# A nanobody interface with an Amborella Agenet domain-containing protein

## The site and the starting design

A surface that mixes aromatic rings with carboxylates sets a binder two tasks: covering the rings with nonpolar groups, and supplying polar partners to any acids it shields from water. The site studied here, on an Agenet domain-containing protein from Amborella trichopoda, was such a surface. All structures and outcomes below were predicted by computation, and none was tested experimentally.

Target sequence: MSKGTRAFRKGSRVEVGSDEDGFKGAWFTATVTKMVGKFRVTVEYDNLMSDDEKGPLVETVEVLNVRPLPPSDTPRAFSLYEEVDAFHNDGWWVGVITKVIAEGPTYIVYFRNSGEEMLFELNELRVHQDFVDGHWVLASSQVSYANGALTLSLSLS

Starting nanobody: QVQLVESGGGLVQAGGSLRLSCVVSGSFNFFINAGWYRQAPGKQRELVAAIGMFGGTNYVDSVKGRFTISKDNAKKTVYLQMNSLKPEDTADYFCNLKYYSGRRREVWGQGTQVTVSS

Here is the predicted structure of the unmutated complex.
Amino acid sequence: MSKGTRAFRKGSRVEVGSDEDGFKGAWFTATVTKMVGKFRVTVEYDNLMSDDEKGPLVETVEVLNVRPLPPSDTPRAFSLYEEVDAFHNDGWWVGVITKVIAEGPTYIVYFRNSGEEMLFELNELRVHQDFVDGHWVLASSQVSYANGALTLSLSLS
Amino acid sequence: QVQLVESGGGLVQAGGSLRLSCVVSGSFNFFINAGWYRQAPGKQRELVAAIGMFGGTNYVDSVKGRFTISKDNAKKTVYLQMNSLKPEDTADYFCNLKYYSGRRREVWGQGTQVTVSS
Repeated sequence: MSKGTRAFRKGSRVEVGSDEDGFKGAWFTATVTKMVGKFRVTVEYDNLMSDDEKGPLVETVEVLNVRPLPPSDTPRAFSLYEEVDAFHNDGWWVGVITKVIAEGPTYIVYFRNSGEEMLFELNELRVHQDFVDGHWVLASSQVSYANGALTLSLSLS
Repeated sequence: QVQLVESGGGLVQAGGSLRLSCVVSGSFNFFINAGWYRQAPGKQRELVAAIGMFGGTNYVDSVKGRFTISKDNAKKTVYLQMNSLKPEDTADYFCNLKYYSGRRREVWGQGTQVTVSS
């Protein structure tokens, strides 16, 4: 359990994020291959390929954009308005369940960054978790639906 | 590296249909957004239709109900089906792709001319 520091070493299994517009809440799995000073690491991605497609993408990134792999969740059905990560385009993208089809295992997920919705199967989803000050927290944001209006509240503990 | 080749333009009478294709060549991780833009002589280039990475679409009001944007990921192709064409649809049509390949990138096609006669 990390205690407020991001201590990585060669071989660490991580997820890499970005603060680029349109990529907030997206995470890509990788392995640390090298430490570069105090604030950067070189990672090799599991699923992203280099521009020339001769091998996996390898890049040096800021440690602030790197987190450990999230703890494994217990398999379970997801609820309406639950925050999830959806696996798409070789990465995990945060979204909100806005429809449960046939009591699962099929869901419609809404993506706030683009205003899009897409259908996902249960095995393409995971519980959304945040890594805050060195600790994993379950998402406590809630989407409520009352009087025909969709209301979103975000609460981080 | 990534290049776009448009095809499917031409001359058509009002009320007719055309299907534009935009074939993406080269290697990339995934597309972020694809779109069709048009530019008539003496006018600024304008968005016609766009499709996002999760399949969401949007259209300029003047083509809603007549034009449909779609994609085929296996063929790396973006389509614009244009129905009920009008003379005011006459323009050069350009494909635009925003994609990820180590970073966010953007590329334009060379354009294909659509001419709608009365």

Residues were numbered sequentially along each chain, not by an antibody scheme. In CDR1, binder F30 lay against target F23, F28, N89 and W93. In CDR2, binder F54 touched target H88, W93, F111, E116 and M118, while the backbone of positions 54 to 56 hydrogen-bonded to target E116. CDR3 met the target's acidic loops around E20 and D51. Each variant was built from, and compared with, the best design so far, called the template. All changes were to the nanobody.

## The aromatic contacts of CDR1 and CDR2

The variant F54I/G56N ranked far lower than the template, and no reliable complex was obtained. It replaced a flat ring with a branched aliphatic group and added an amide where the backbone met target E116. Either change could have disturbed CDR2.

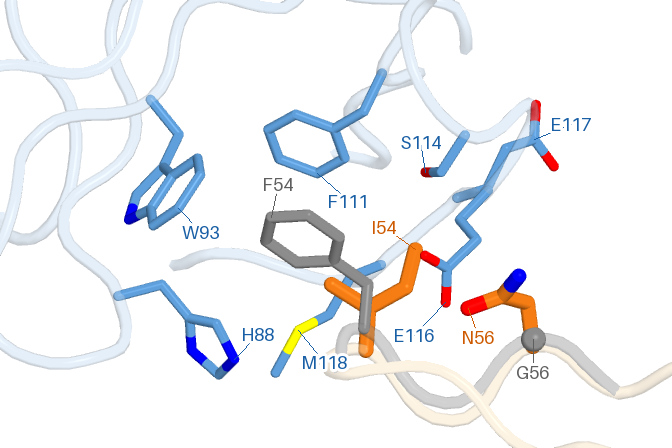
F54I/G56N laid onto the template's pose near target H88, W93, F111 and E116, with old side chains gray, new ones orange and target residues blue. Each close-up shows one of several predicted models, with close polar atoms joined by dashes; the text follows the consensus of the predictions, so the two can differ.

F30N/F54Y was computed to be strongly unfavorable, again without a dependable binding mode. Both phenylalanines had touched target W93, and both replacements brought polar groups to that largely nonpolar surface. Their effects could not be separated here.

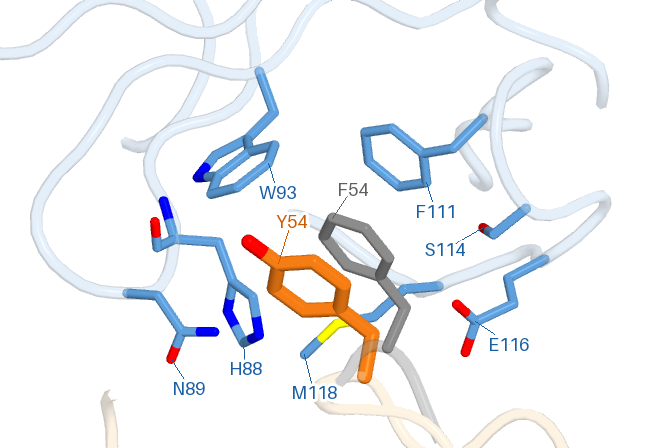
F54Y laid onto the template's pose among target H88, W93, F111 and M118.

## CDR3 and the target loop from E20 to F23

For F28Y/R104T, the predicted effect was positive, and this variant became the template. Binder position 28, in CDR1, made no consistent target contact with either ring. In CDR3, R104 had rested on target E20 and F23. Threonine gave up that packing but hydrogen-bonded to E20 through both backbone and side chain, and kept the bond to the D21 backbone. Binder I32 also shifted from target F23 to G22. A short hydroxyl side chain may have suited this loop better than a long, flexible cation, although a contribution from F28Y could not be excluded.

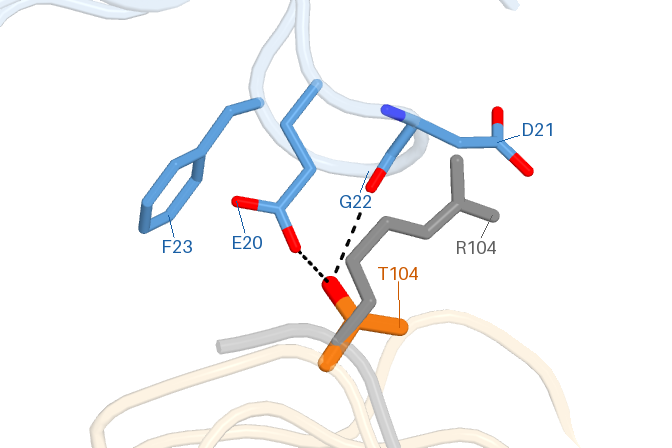
R104T beside target E20, D21, G22 and F23.

With F31V/Y100G the modelled interaction grew stronger, and both changes were carried forward. Binder position 31 only grazed target N89 before and after, while glycine at position 100 lost most of the tyrosine's contact with target F23. These contacts did not explain the gain.

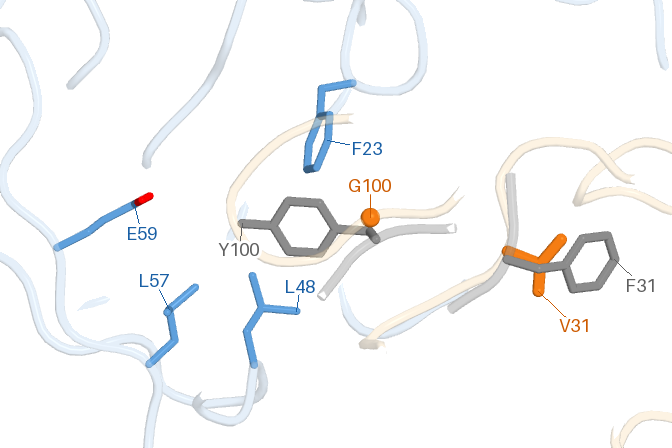
Y100G and F31V with target F23, L48, L57 and E59.

## CDR2 and CDR1 around target E116 and W93

G52E/F54W was predicted to impair binding severely, and the nanobody could not be placed with confidence. Binder G52 had lain at the edge of target E116, so a glutamate there may have been repelled. The larger indole at position 54 may also have been hard to accommodate.

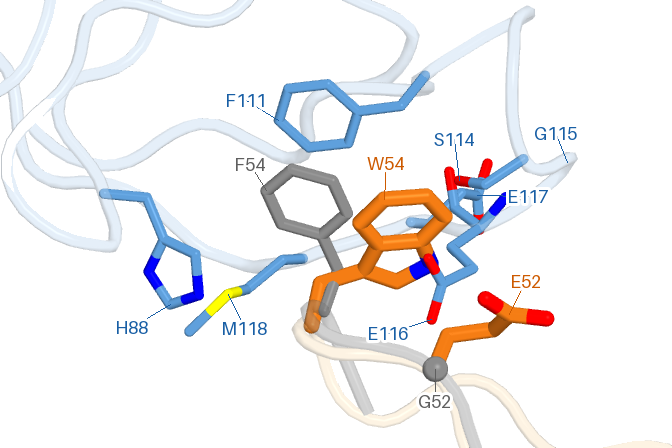
F54W and G52E laid onto the template's pose near target H88, F111, E116 and M118.

F54Y alone ranked far lower and yielded no trustworthy complex. It differed from the template by a single hydroxyl, which perhaps lacked room or a hydrogen-bond partner among target W93, F111 and M118. This change could therefore have accounted for the earlier F30N/F54Y result by itself.

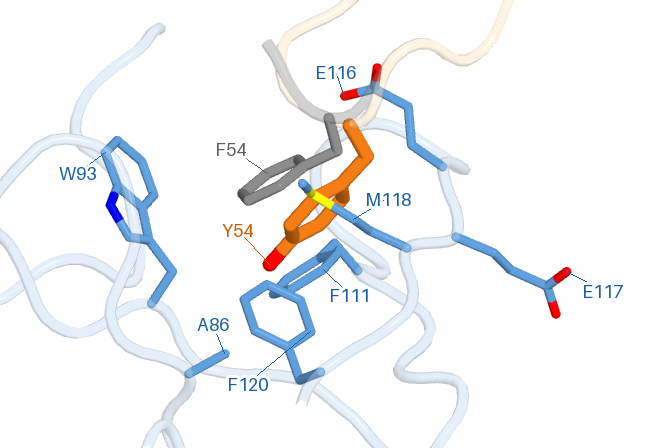
F54Y laid onto the template's pose with target A86, W93, F111, M118 and F120.

The predicted effect of F30R/G56A was negative. R30 still touched target F23 and reached L48, but lost the phenylalanine's contacts with target F28, N89 and W93. A56 kept the backbone bond to target E116 and added packing against it. Elsewhere, binder I32 regained target F23 and binder K76 formed a salt bridge with target E53, while binder S27 and S101 lost their bonds to target E53 and D51, respectively. Uncovering the aromatic patch seemed the likeliest cost, though neither change was tried alone.

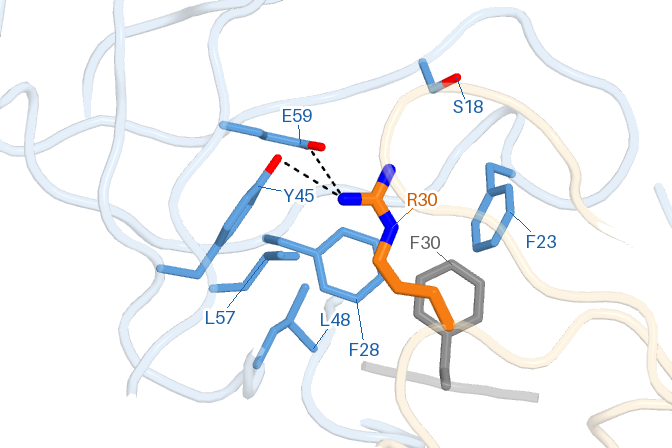
F30R near target F23, F28 and L48, with the old binder laid onto the new pose.

F30G/G56V made the modelled interaction much weaker, leaving its geometry unresolved. Glycine offered no side chain to cover target F28 and W93, and valine may have strained the CDR2 backbone beside target E116.

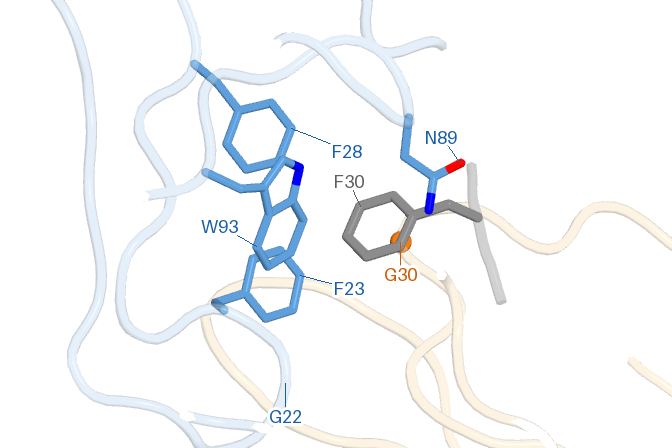
F30G laid onto the template's pose near target F23, F28, N89 and W93.

G52R/G100T was computed to be highly unfavorable and gave no credible complex. The two glycines had only brushed target E116 and F23, respectively. Since both an acid and a base at position 52 had now accompanied large losses, space may have mattered more than charge there, but each had come with a second change.

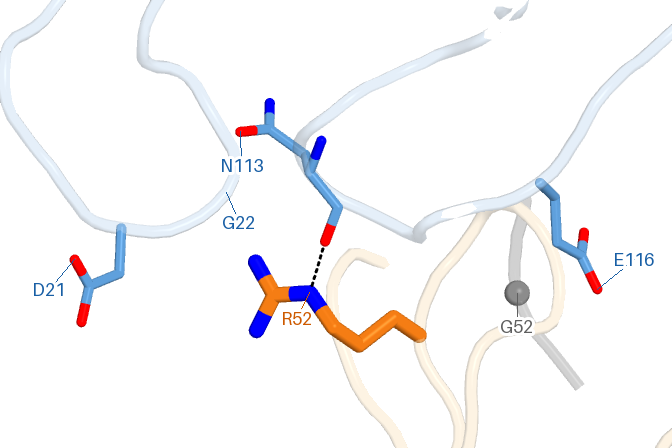
G52R with target D21, G22, N113 and E116.

## The CDR2 ring and the CDR3 contacts with target E20

F54I/T104N ranked far below the template, with no well-defined pose. It altered two separate contacts at once: the ring against target W93 and F111, and the threonine that packed on target E20 and hydrogen-bonded to E20 and D21.

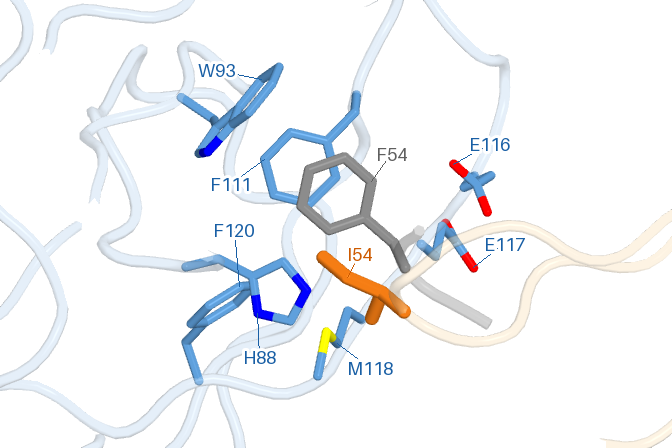
F54I laid onto the template's pose among target H88, W93, F111 and M118.

For F54R/R103N the predicted effect was strongly negative, and the placement of the nanobody became uncertain. Binder R103 had only skimmed target E20 and F23, whereas F54 was extensively packed. Putting a charge into that mostly nonpolar pocket was the more plausible cause, although the pair did not establish it.

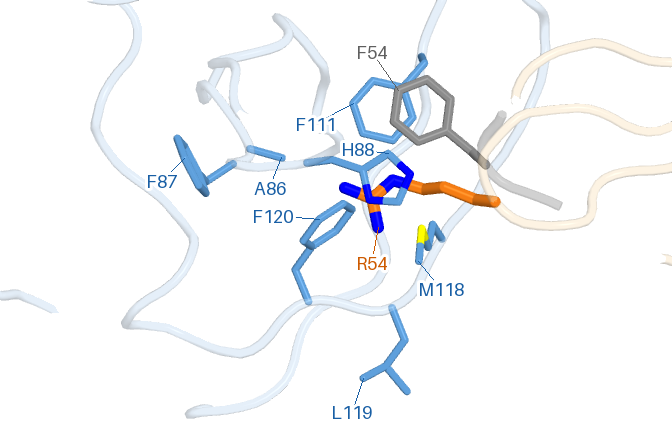
F54R laid onto the template's pose near target H88, F111, M118 and F120.

T104N by itself was predicted to impair binding greatly and left no convincing complex. Asparagine can also form hydrogen bonds, but it lacks threonine's branching and holds its polar atoms farther from the backbone. Polarity alone therefore seemed insufficient for bonding to target E20 and the D21 backbone. This change could also have explained the F54I/T104N result.

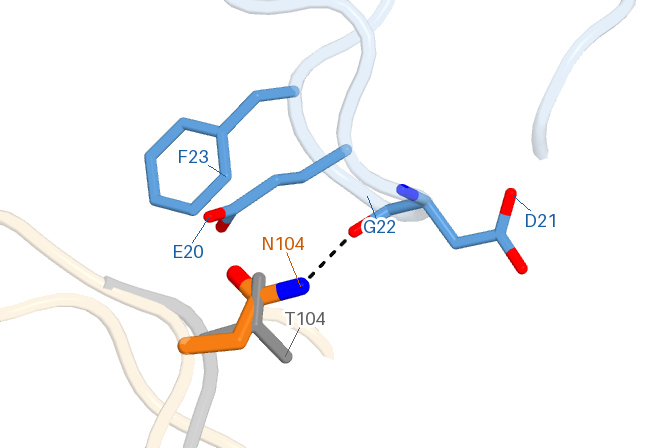
T104N beside target E20, D21, G22 and F23.

## Side-chain shape at target F23 and W93

F30I was predicted to improve binding, and it entered the template. Isoleucine kept the phenylalanine's contacts with target F23, F28, N89 and W93 and added L48. Binder I32 regained target F23, and the backbone of binder G102 hydrogen-bonded to target S18, while binder S101 lost its bond to target D51. Position 30 appeared to need nonpolar bulk rather than a ring, in keeping with the arginine, asparagine and glycine variants.

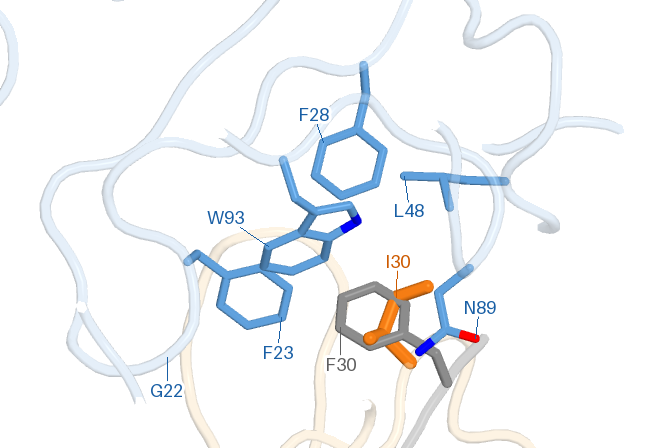
F30I among target F23, F28, L48, N89 and W93.

With G100T/T104F, the modelled interaction became far weaker. T100 packed against target F23, but F104 merely rested on target D21, without threonine's bonds to E20 and the D21 backbone. Binder S101 recovered its bond to target D51, yet binder I30 lost contact with target F23, L48 and W93. The altered CDR3 thus seemed to have dislodged CDR1, though which change did so was unclear.

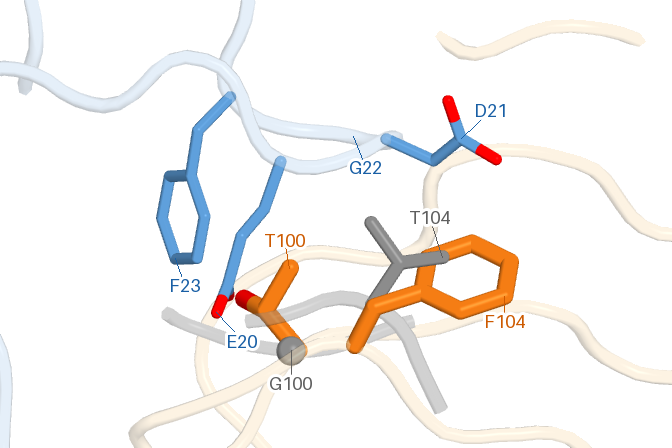
T104F and G100T beside target E20, D21, G22 and F23.

F54L was computed to be very unfavorable, and no stable placement emerged. Leucine preserved the nonpolar character but not the flat face that had met target H88, W93 and F111. Together with the other variants at this position, the result suggested a pocket closely matched to an unsubstituted phenyl ring.

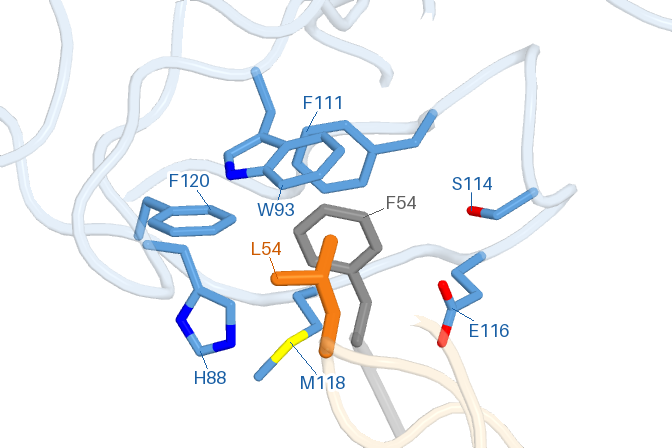
F54L laid onto the template's pose among target H88, W93, F111 and M118.

## The whole interface

The best design carried F28Y/F30I/F31V/Y100G/R104T. It ranked far higher than the starting nanobody, and its interface was predicted with confidence.

Final nanobody: QVQLVESGGGLVQAGGSLRLSCVVSGSYNIVINAGWYRQAPGKQRELVAAIGMFGGTNYVDSVKGRFTISKDNAKKTVYLQMNSLKPEDTADYFCNLKYGSGRTREVWGQGTQVTVSS

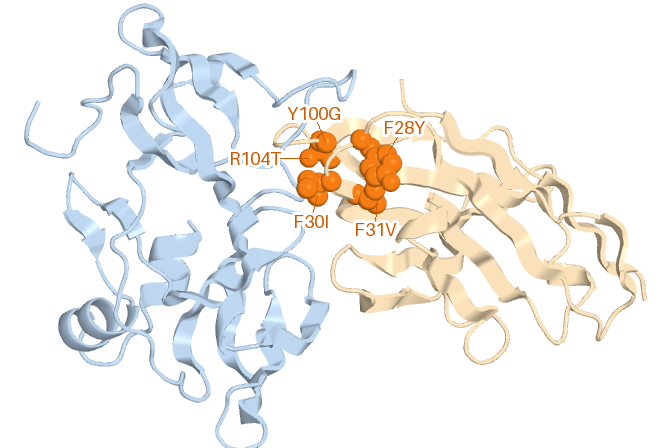
The final complex, with the target pale blue, the binder pale orange and the side chains that differ from the start as orange spheres.

Three binder positions appeared to carry the interface. The predictions favored phenylalanine at 54, against target H88, W93, F111, E116 and M118; isoleucine at 30, across target F23, F28, L48, N89 and W93; and threonine at 104, hydrogen-bonded to target E20 and the D21 backbone. Around these, the CDR2 backbone bonded to target H88 and E116, and binder S27 and N29 bonded to the backbone of target D51 and M49, respectively.

The predictions argued most clearly against tyrosine or leucine at 54 and asparagine at 104, each of which was tried alone. On the weaker evidence of paired changes, they also disfavored the other replacements at 54, phenylalanine at 104 and a polar or absent side chain at 30, and they favored keeping glycine at 52, 56 and 100.